Client: Which surface of the target, a metal-binding protein, does this nanobody cover?

Target sequence: MGIQDQGTTATLHVCVTCRAGDPAATSQDCPGKSLAAALMAGDPPPGVVIEPVECLSACSSGCAIALSRPGSWTYVYGRMTQADVPEILSGAALYAQSEDGIVPWRERPGIFRKQSIARVPPQKV

Starting nanobody: QLQLVESGGGLVQAGGSMRLSCAASRNTDKLVMGWHRQAPGKQRELVAKIYRTRLSYADSVKGRFTISRDNTKNTVYLQMNSLKVEDTAVYYCAAFDYSLMKKYWGQGTQVTVSS

The predicted pose of the binder on its target:
């Protein structure tokens, strides 16, 4: 009997329509698509899937991402840039390690402490 | 810099077992460590990876292969059981450091499974 994946896969949602207030941005060449590409170029940690999404309805706080998993708290973050990719990926890994989606405060990347838009409690099953 | 050195490969009969080791030049606790393999004429594919307490495996090896880690020795292992001829490949240790956004590769170790 081998060791298998120890839980439900967490999803890192990345808004790909975000313009981040850049007047030169287009739907084909925008900060959101660049961020998603940079995140996907990283090696996703075990238990994390990176999923582009057309909109997270947080354009005024662009670029937006969200971490979710069935049975866990969902976190929405804003003002993410390509410079944040290392912390986004390491934070997503910690989210996937957590029991309920709550990463202990002292372990959170600074951007997850400072740039949280909202958290949503787990849906009741 | 991170250096990775694989060992433990060789020739084994189908149905047998083999353990690969990957010695890292520094602590791997905060790295995504993994094993990849490349069979002749094929693209390199992920076999297994580990980050802290989470593991994942390719479907083709689930139940037969086990990735594990000994942080006191900075070493990651791949225990391969019930080996098949299809498992013949060069096996590479890999590490990803999110703080640097950098992937590191070992030199590879040959595993040959004979029928």
């Amino acid at each position: 009997m081998g060791i298998q994946d120890q839980g439900t896969t967490a999803t890192l949602h990345v808004c790909v329509t975000c313009r981040a207030g850049d007047p030169a941005a287009t739907s084909q060449d925008c900060p959101g698509k660049s961020l998603a590409a940079a995140l996907m170029a990283g090696d996703p940690p075990p238990g994390v899937v990176i999923e582009p999404v057309e909109c997270l309805s947080a354009c005024s706080s662009g670029c937006a991402i969200a971490l979710s998993r069935p049975g866990s708290w969902t976190y929405v973050y804003g003002r993410m840039t390509q410079a944040d990719v290392p912390e986004i990926l390491s934070g997503a890994a910690l989210y996937a390690q957590s029991e309920d989606g709550i990463v202990p405060w002292r372990e959170r990347p600074g951007i997850f402490r400072k740039q949280s838009i909202a958290r949503v409690p787990p849906q009741k099953v | 810099q991170l250096q990775l050195v694989e060992s433990g490969g060789g020739l084994v009969q189908a149905g047998g077992s083999m353990r690969l080791s990957c010695a890292a030049s520094r602590n791997t606790d905060k790295l995504v460590m993994g094993w990849h393999r490349q069979a002749p004429g094929k693209q390199r594919e992920l076999v297994a990876k580990i980050y802290r307490t989470r593991l994942s495996y390719a479907d083709s090896v689930k139940g037969r292969f086990t990735i594990s880690r000994d942080n006191t020795k900075n070493t990651v292992y791949l225990q391969m059981n019930s080996l098949k001829v299809e498992d013949t490949a060069v096996y590479y240790c890999a590490a990803f450091d999110y703080s640097l956004m950098k992937k590191y590769w070992g030199q590879g170790t040959q595993v040959t499974v004979s029928s």

Consultant: The site spans a helical face and neighbouring loops. All the complexes are models, so every binding outcome is predicted rather than measured. Numbering is sequential along each chain. Replacements are always in the binder, and the partners they touch belong to the target.

Client: What does arginine 54 to tyrosine do in CDR2?

Consultant: The starting design has no reliable placement, so its contacts are unknown. This variant ranks worse and is also unplaced, leaving no structural explanation.

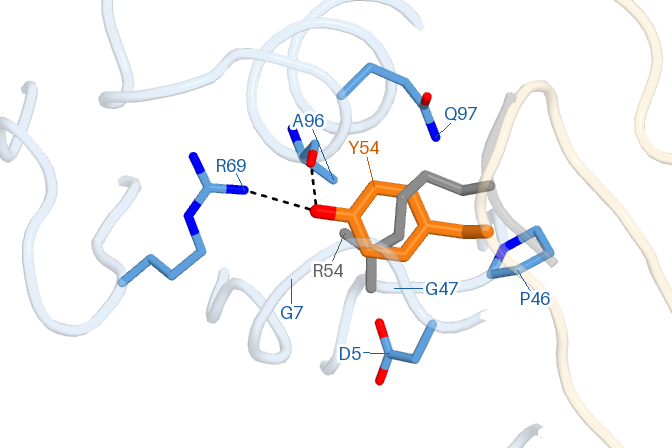
Arginine 54 to tyrosine, with the old side chain gray, the new one orange and target residues, including Pro46 and Gln97, blue. Dashes in these pictures mark polar contacts in a single prediction; the discussion ignores those that don't recur across predictions.

Client: And arginine 52 to lysine, in the same loop?

Consultant: Arg52 has no established partners here. Lysine underperforms in silico despite keeping the charge, and the pose stays uncertain.

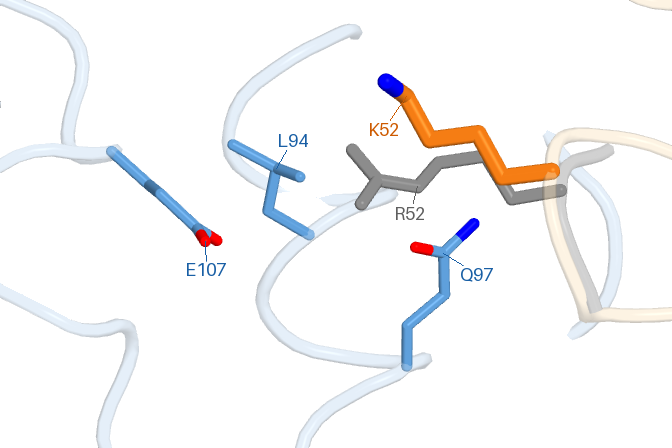
Arginine 52 to lysine, with target Leu94, Gln97 and Glu107.

Client: Phenylalanine 96 to glycine, in CDR3?

Consultant: What the ring touches is unclear, but removing it is predicted to be harmful. Glycine may loosen the loop, though no dependable pose confirms that.

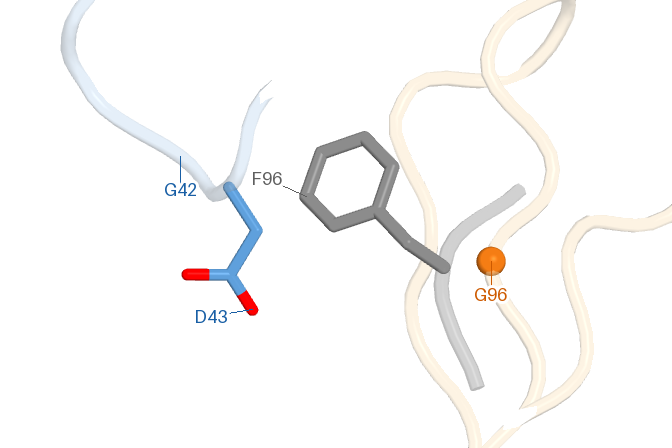
Phenylalanine 96 to glycine, with target Gly42 and Asp43.

Client: What about tyrosine 98 to tryptophan?

Consultant: This CDR3 tyrosine's partners are likewise unresolved. The variant ranks worse, and its model is too uncertain to say why.

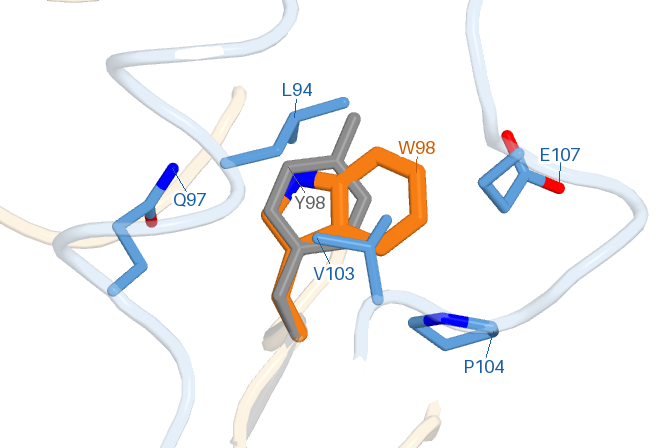
Tyrosine 98 to tryptophan, with the old binder overlaid on the new pose near target Leu94 and Pro104.

Client: Arginine 54 to phenylalanine?

Consultant: Again starting from unknown contacts, the modelled interaction gets weaker. Neither aromatic replacement at 54 settles the binder.

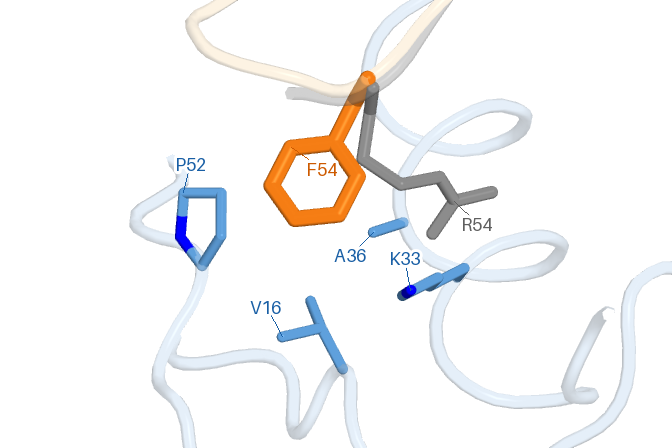
Arginine 54 to phenylalanine, with the old binder overlaid on the new pose near target Val16 and Lys33.

Client: Valine 32 to threonine, in CDR1?

Consultant: Valine's contacts cannot be assigned. Threonine ranks better and gives the new running best. The binder now takes a defined position, with Thr32 against target Pro46. A similar shape bearing a hydroxyl may suit a partly exposed spot.

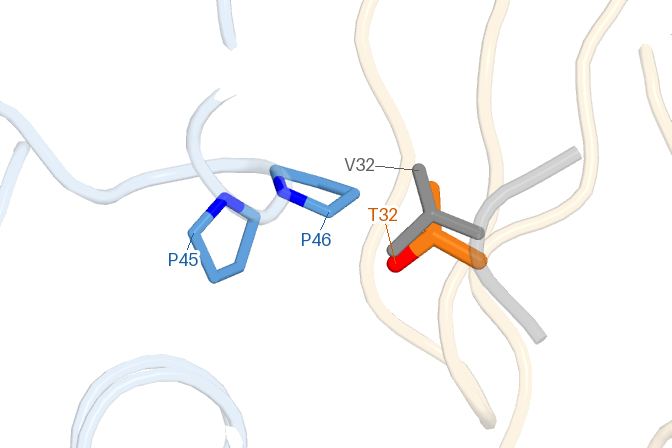
Valine 32 to threonine, with target Pro45 and Pro46.

Client: How does serine 56 to aspartate fare?

Consultant: Ser56, in CDR2, hydrogen-bonds to target Asp5. The ranking is about level, so serine stays. Aspartate meets Pro46 and bonds to the Gly47 backbone, while binder Lys103 reaches Asp43. Contacts with target Ile3, Gln6 and Gln97 are lost elsewhere, perhaps cancelling the gains.

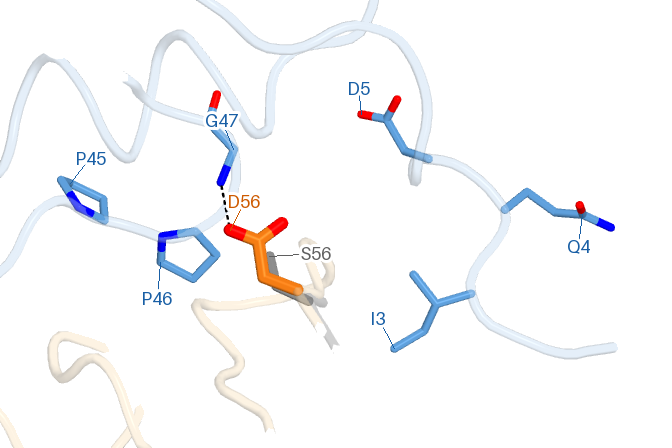
Serine 56 to aspartate, with target Asp5, Pro46 and Gly47.

Client: Lysine 49 to aspartate?

Consultant: This CDR2 lysine hydrogen-bonds to the backbone of target Pro44 and lies against Pro46. The variant ranks far worse and can no longer be placed reliably. Aspartate cannot donate that bond, and target Asp43 may repel it.

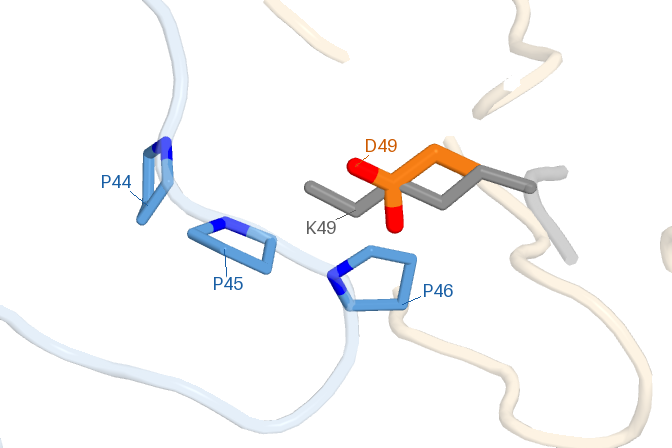
Lysine 49 to aspartate, with target Pro44, Pro45 and Pro46.

Client: What happens with tyrosine 51 to phenylalanine?

Consultant: Tyr51, also in CDR2, rests on target Pro46, Ala93 and Leu94. Phenylalanine outperforms it in silico and is carried forward. It keeps those partners and adds Gln97, suggesting that this largely nonpolar patch prefers a ring without a hydroxyl.

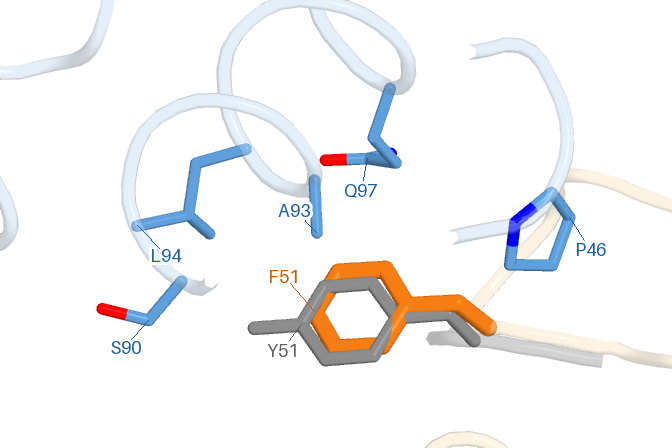
Tyrosine 51 to phenylalanine, with target Pro46, Ala93, Leu94 and Gln97.

Client: Threonine 32 to asparagine?

Consultant: Thr32 leans on target Pro46. With asparagine the modelled interaction gets weaker, so threonine remains. Asn32 bonds to the Pro44 backbone instead, and other contacts form at Asp43, including a salt bridge from binder Lys49. However, Phe51 loses Leu94, and binder Arg54 and Tyr57 lose Gln6. The added polar contacts apparently do not repay those losses.

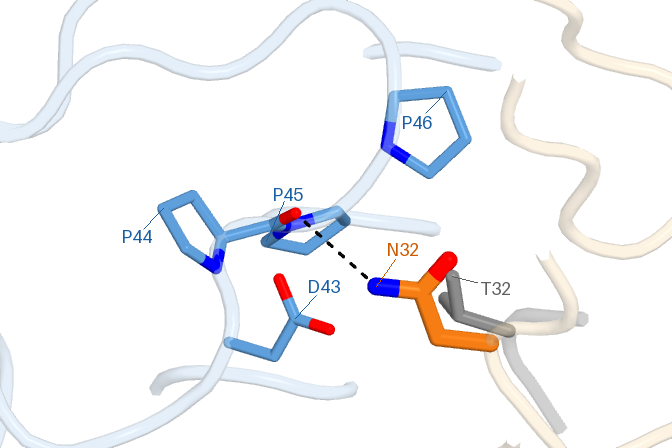
Threonine 32 to asparagine, with target Asp43, Pro44 and Pro46.

Client: Alanine 58 to glycine?

Consultant: Ala58, in CDR2, only grazes target Gly2 and Ile3. The replacement is predicted to be harmless but is not kept. Glycine still brushes Ile3, while binder Arg54 loses its bond to Gln6. The methyl group probably contributes little.

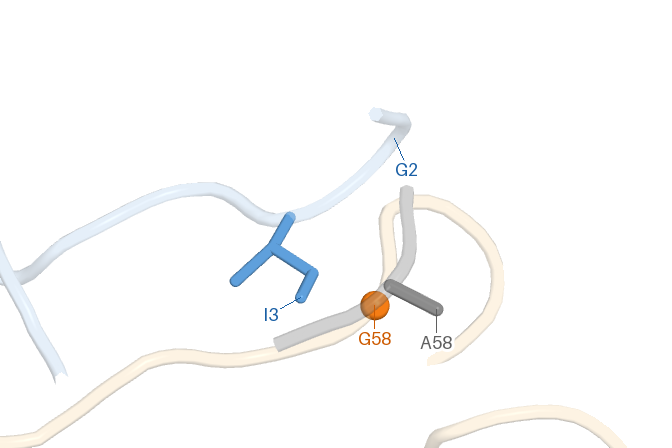
Alanine 58 to glycine, with target Gly2 and Ile3.

Client: And leucine 55 to alanine?

Consultant: This CDR2 leucine sits against target Gln6, and their backbones hydrogen-bond. Alanine is predicted to be helpful and joins the running best. It merely skims Gln4, Gln6 and Pro46, and binder Thr53 loses its bond to Gln97, but Tyr98 gains Ala93. The smaller residue may let the binder settle onto the helix, though the contacts do not clearly explain the gain.

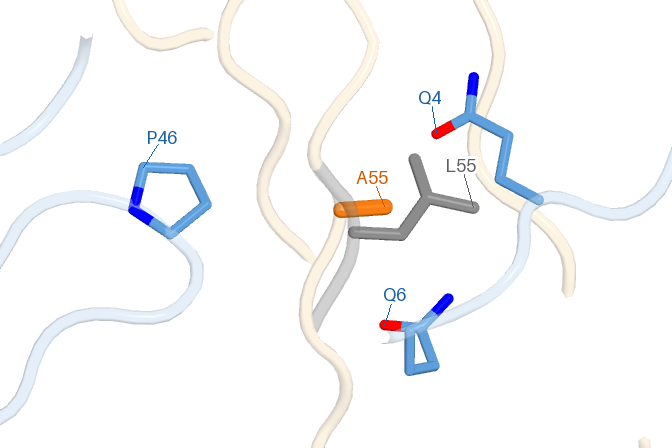
Leucine 55 to alanine, with target Gln4, Gln6 and Pro46.

Client: What does tyrosine 98 to glutamine do?

Consultant: Tyr98 now nestles among target Pro45, Leu89, Ser90 and Ala93. The modelled interaction gets much weaker, and the placement becomes uncertain. Glutamine probably cannot replace a flat ring spanning loop and helix.

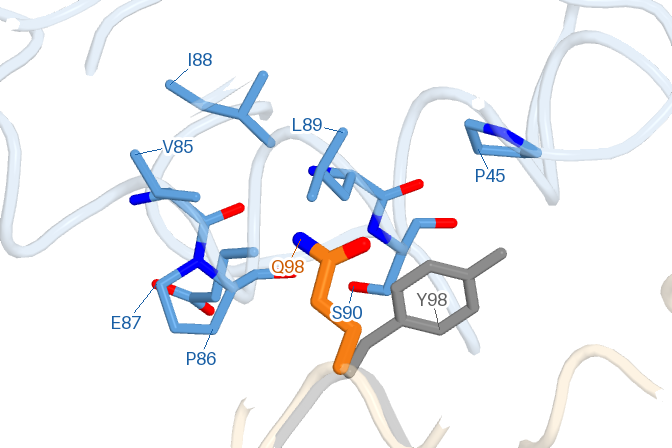
Tyrosine 98 to glutamine, overlaid on the earlier design's pose near target Pro45, Leu89 and Ser90.

Client: Lysine 49 to glutamate?

Consultant: Lys49 still bonds to the target's Pro44 backbone and touches Pro46. Glutamate underperforms badly in silico. It retains Pro46 but loses the bond, and binder Arg52 slips off Gln97. Both acids fare poorly, so the missing donor and reversed charge seem to matter more than length.

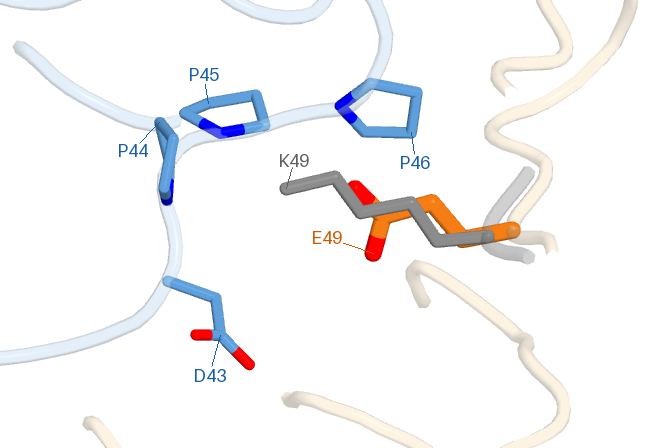
Lysine 49 to glutamate, with target Asp43, Pro44 and Pro46.

Client: How about tyrosine 98 to tryptophan on this running best?

Consultant: Tyrosine bridges target Pro45 and the helix around Leu89. Tryptophan ranks far worse, leaving no trustworthy pose. Being aromatic is apparently not enough, and the larger ring may not fit.

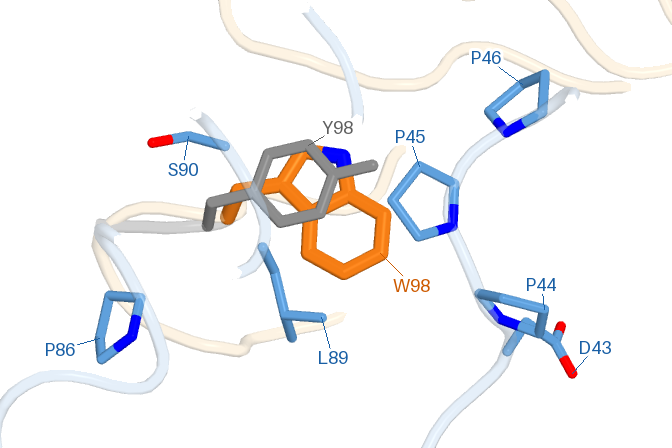
Tyrosine 98 to tryptophan, with target Pro45, Leu89 and Ser90.

Client: Arginine 54 to lysine?

Consultant: Arg54 bonds to the target backbone at Gln6, Gly7, Thr8 and Ala96, and touches Gly7, Pro46 and Gln97, close to the like-charged Arg69. The ranking hardly moves, and arginine stays. Lysine keeps the Gln6 and Thr8 bonds, packs similarly and adds a salt bridge to Asp5, still near Arg69. Either long, positive donor seems to serve.

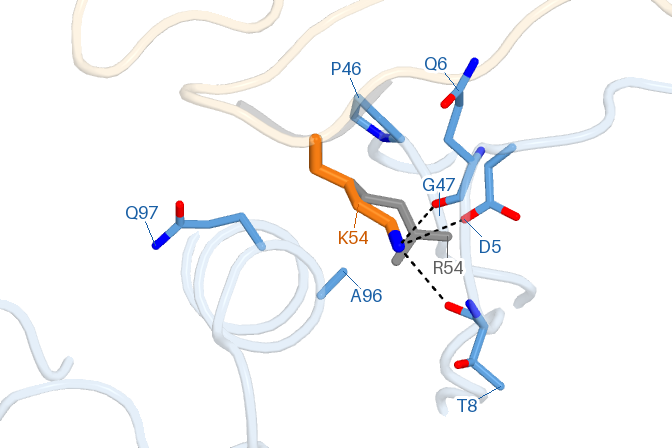
Arginine 54 to lysine, with target Asp5, Gln6, Thr8 and Gln97.

Client: Phenylalanine 51 to methionine?

Consultant: Phe51 contacts target Pro46, Ala93, Leu94 and Gln97. Methionine is predicted to be very harmful. It keeps Pro46 and Ala93 and makes a backbone hydrogen bond to Gln97, but loses Leu94. Binder Arg54, Ser56 and Tyr98 also lose packing, although Arg52 and Phe96 gain some. A rigid ring may brace the surrounding interface better than a flexible chain.

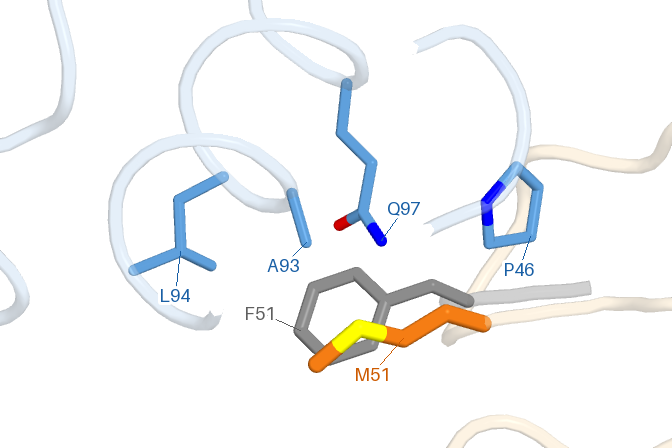
Phenylalanine 51 to methionine, with target Pro46, Ala93, Leu94 and Gln97.

Client: Which design ranks best overall?

Consultant: The one combining valine 32 to threonine, tyrosine 51 to phenylalanine and leucine 55 to alanine. It ranks far better than the start, and its interface is confidently modelled.

Its sequence: QLQLVESGGGLVQAGGSMRLSCAASRNTDKLTMGWHRQAPGKQRELVAKIFRTRASYADSVKGRFTISRDNTKNTVYLQMNSLKVEDTAVYYCAAFDYSLMKKYWGQGTQVTVSS

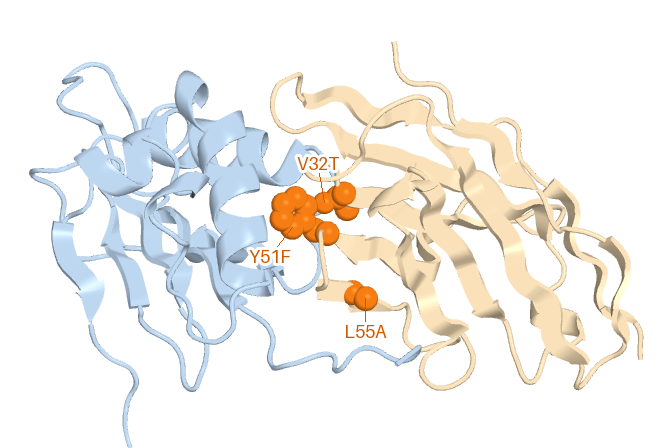
The final complex, with the target pale blue, the binder pale orange and side chains that differ from the start as orange spheres.

Client: So what does this target want from a binder?

Consultant: The predictions favor a grip on both its proline-rich loop and the adjacent helix. Binder Phe51 and Tyr98 span the two with single rings, Thr32 sits compactly on target Pro46, and Lys49 donates a hydrogen bond to the loop's backbone. Position 54 suits arginine or lysine, and 55 prefers alanine to leucine, while 56 and 58 show some tolerance.

In the final model, binder Arg52 and Lys103 also form salt bridges with target Glu107 and Asp43, respectively, and binder Met101 covers Val85, Pro86 and Leu89, though no variant tests these in that pose.

The predictions argue against acids at 49, methionine at 51, asparagine at 32, and glutamine or tryptophan at 98. Aromatics at 54, lysine at 52 and glycine at 96 also look unfavorable, but that evidence comes only from uncertain poses.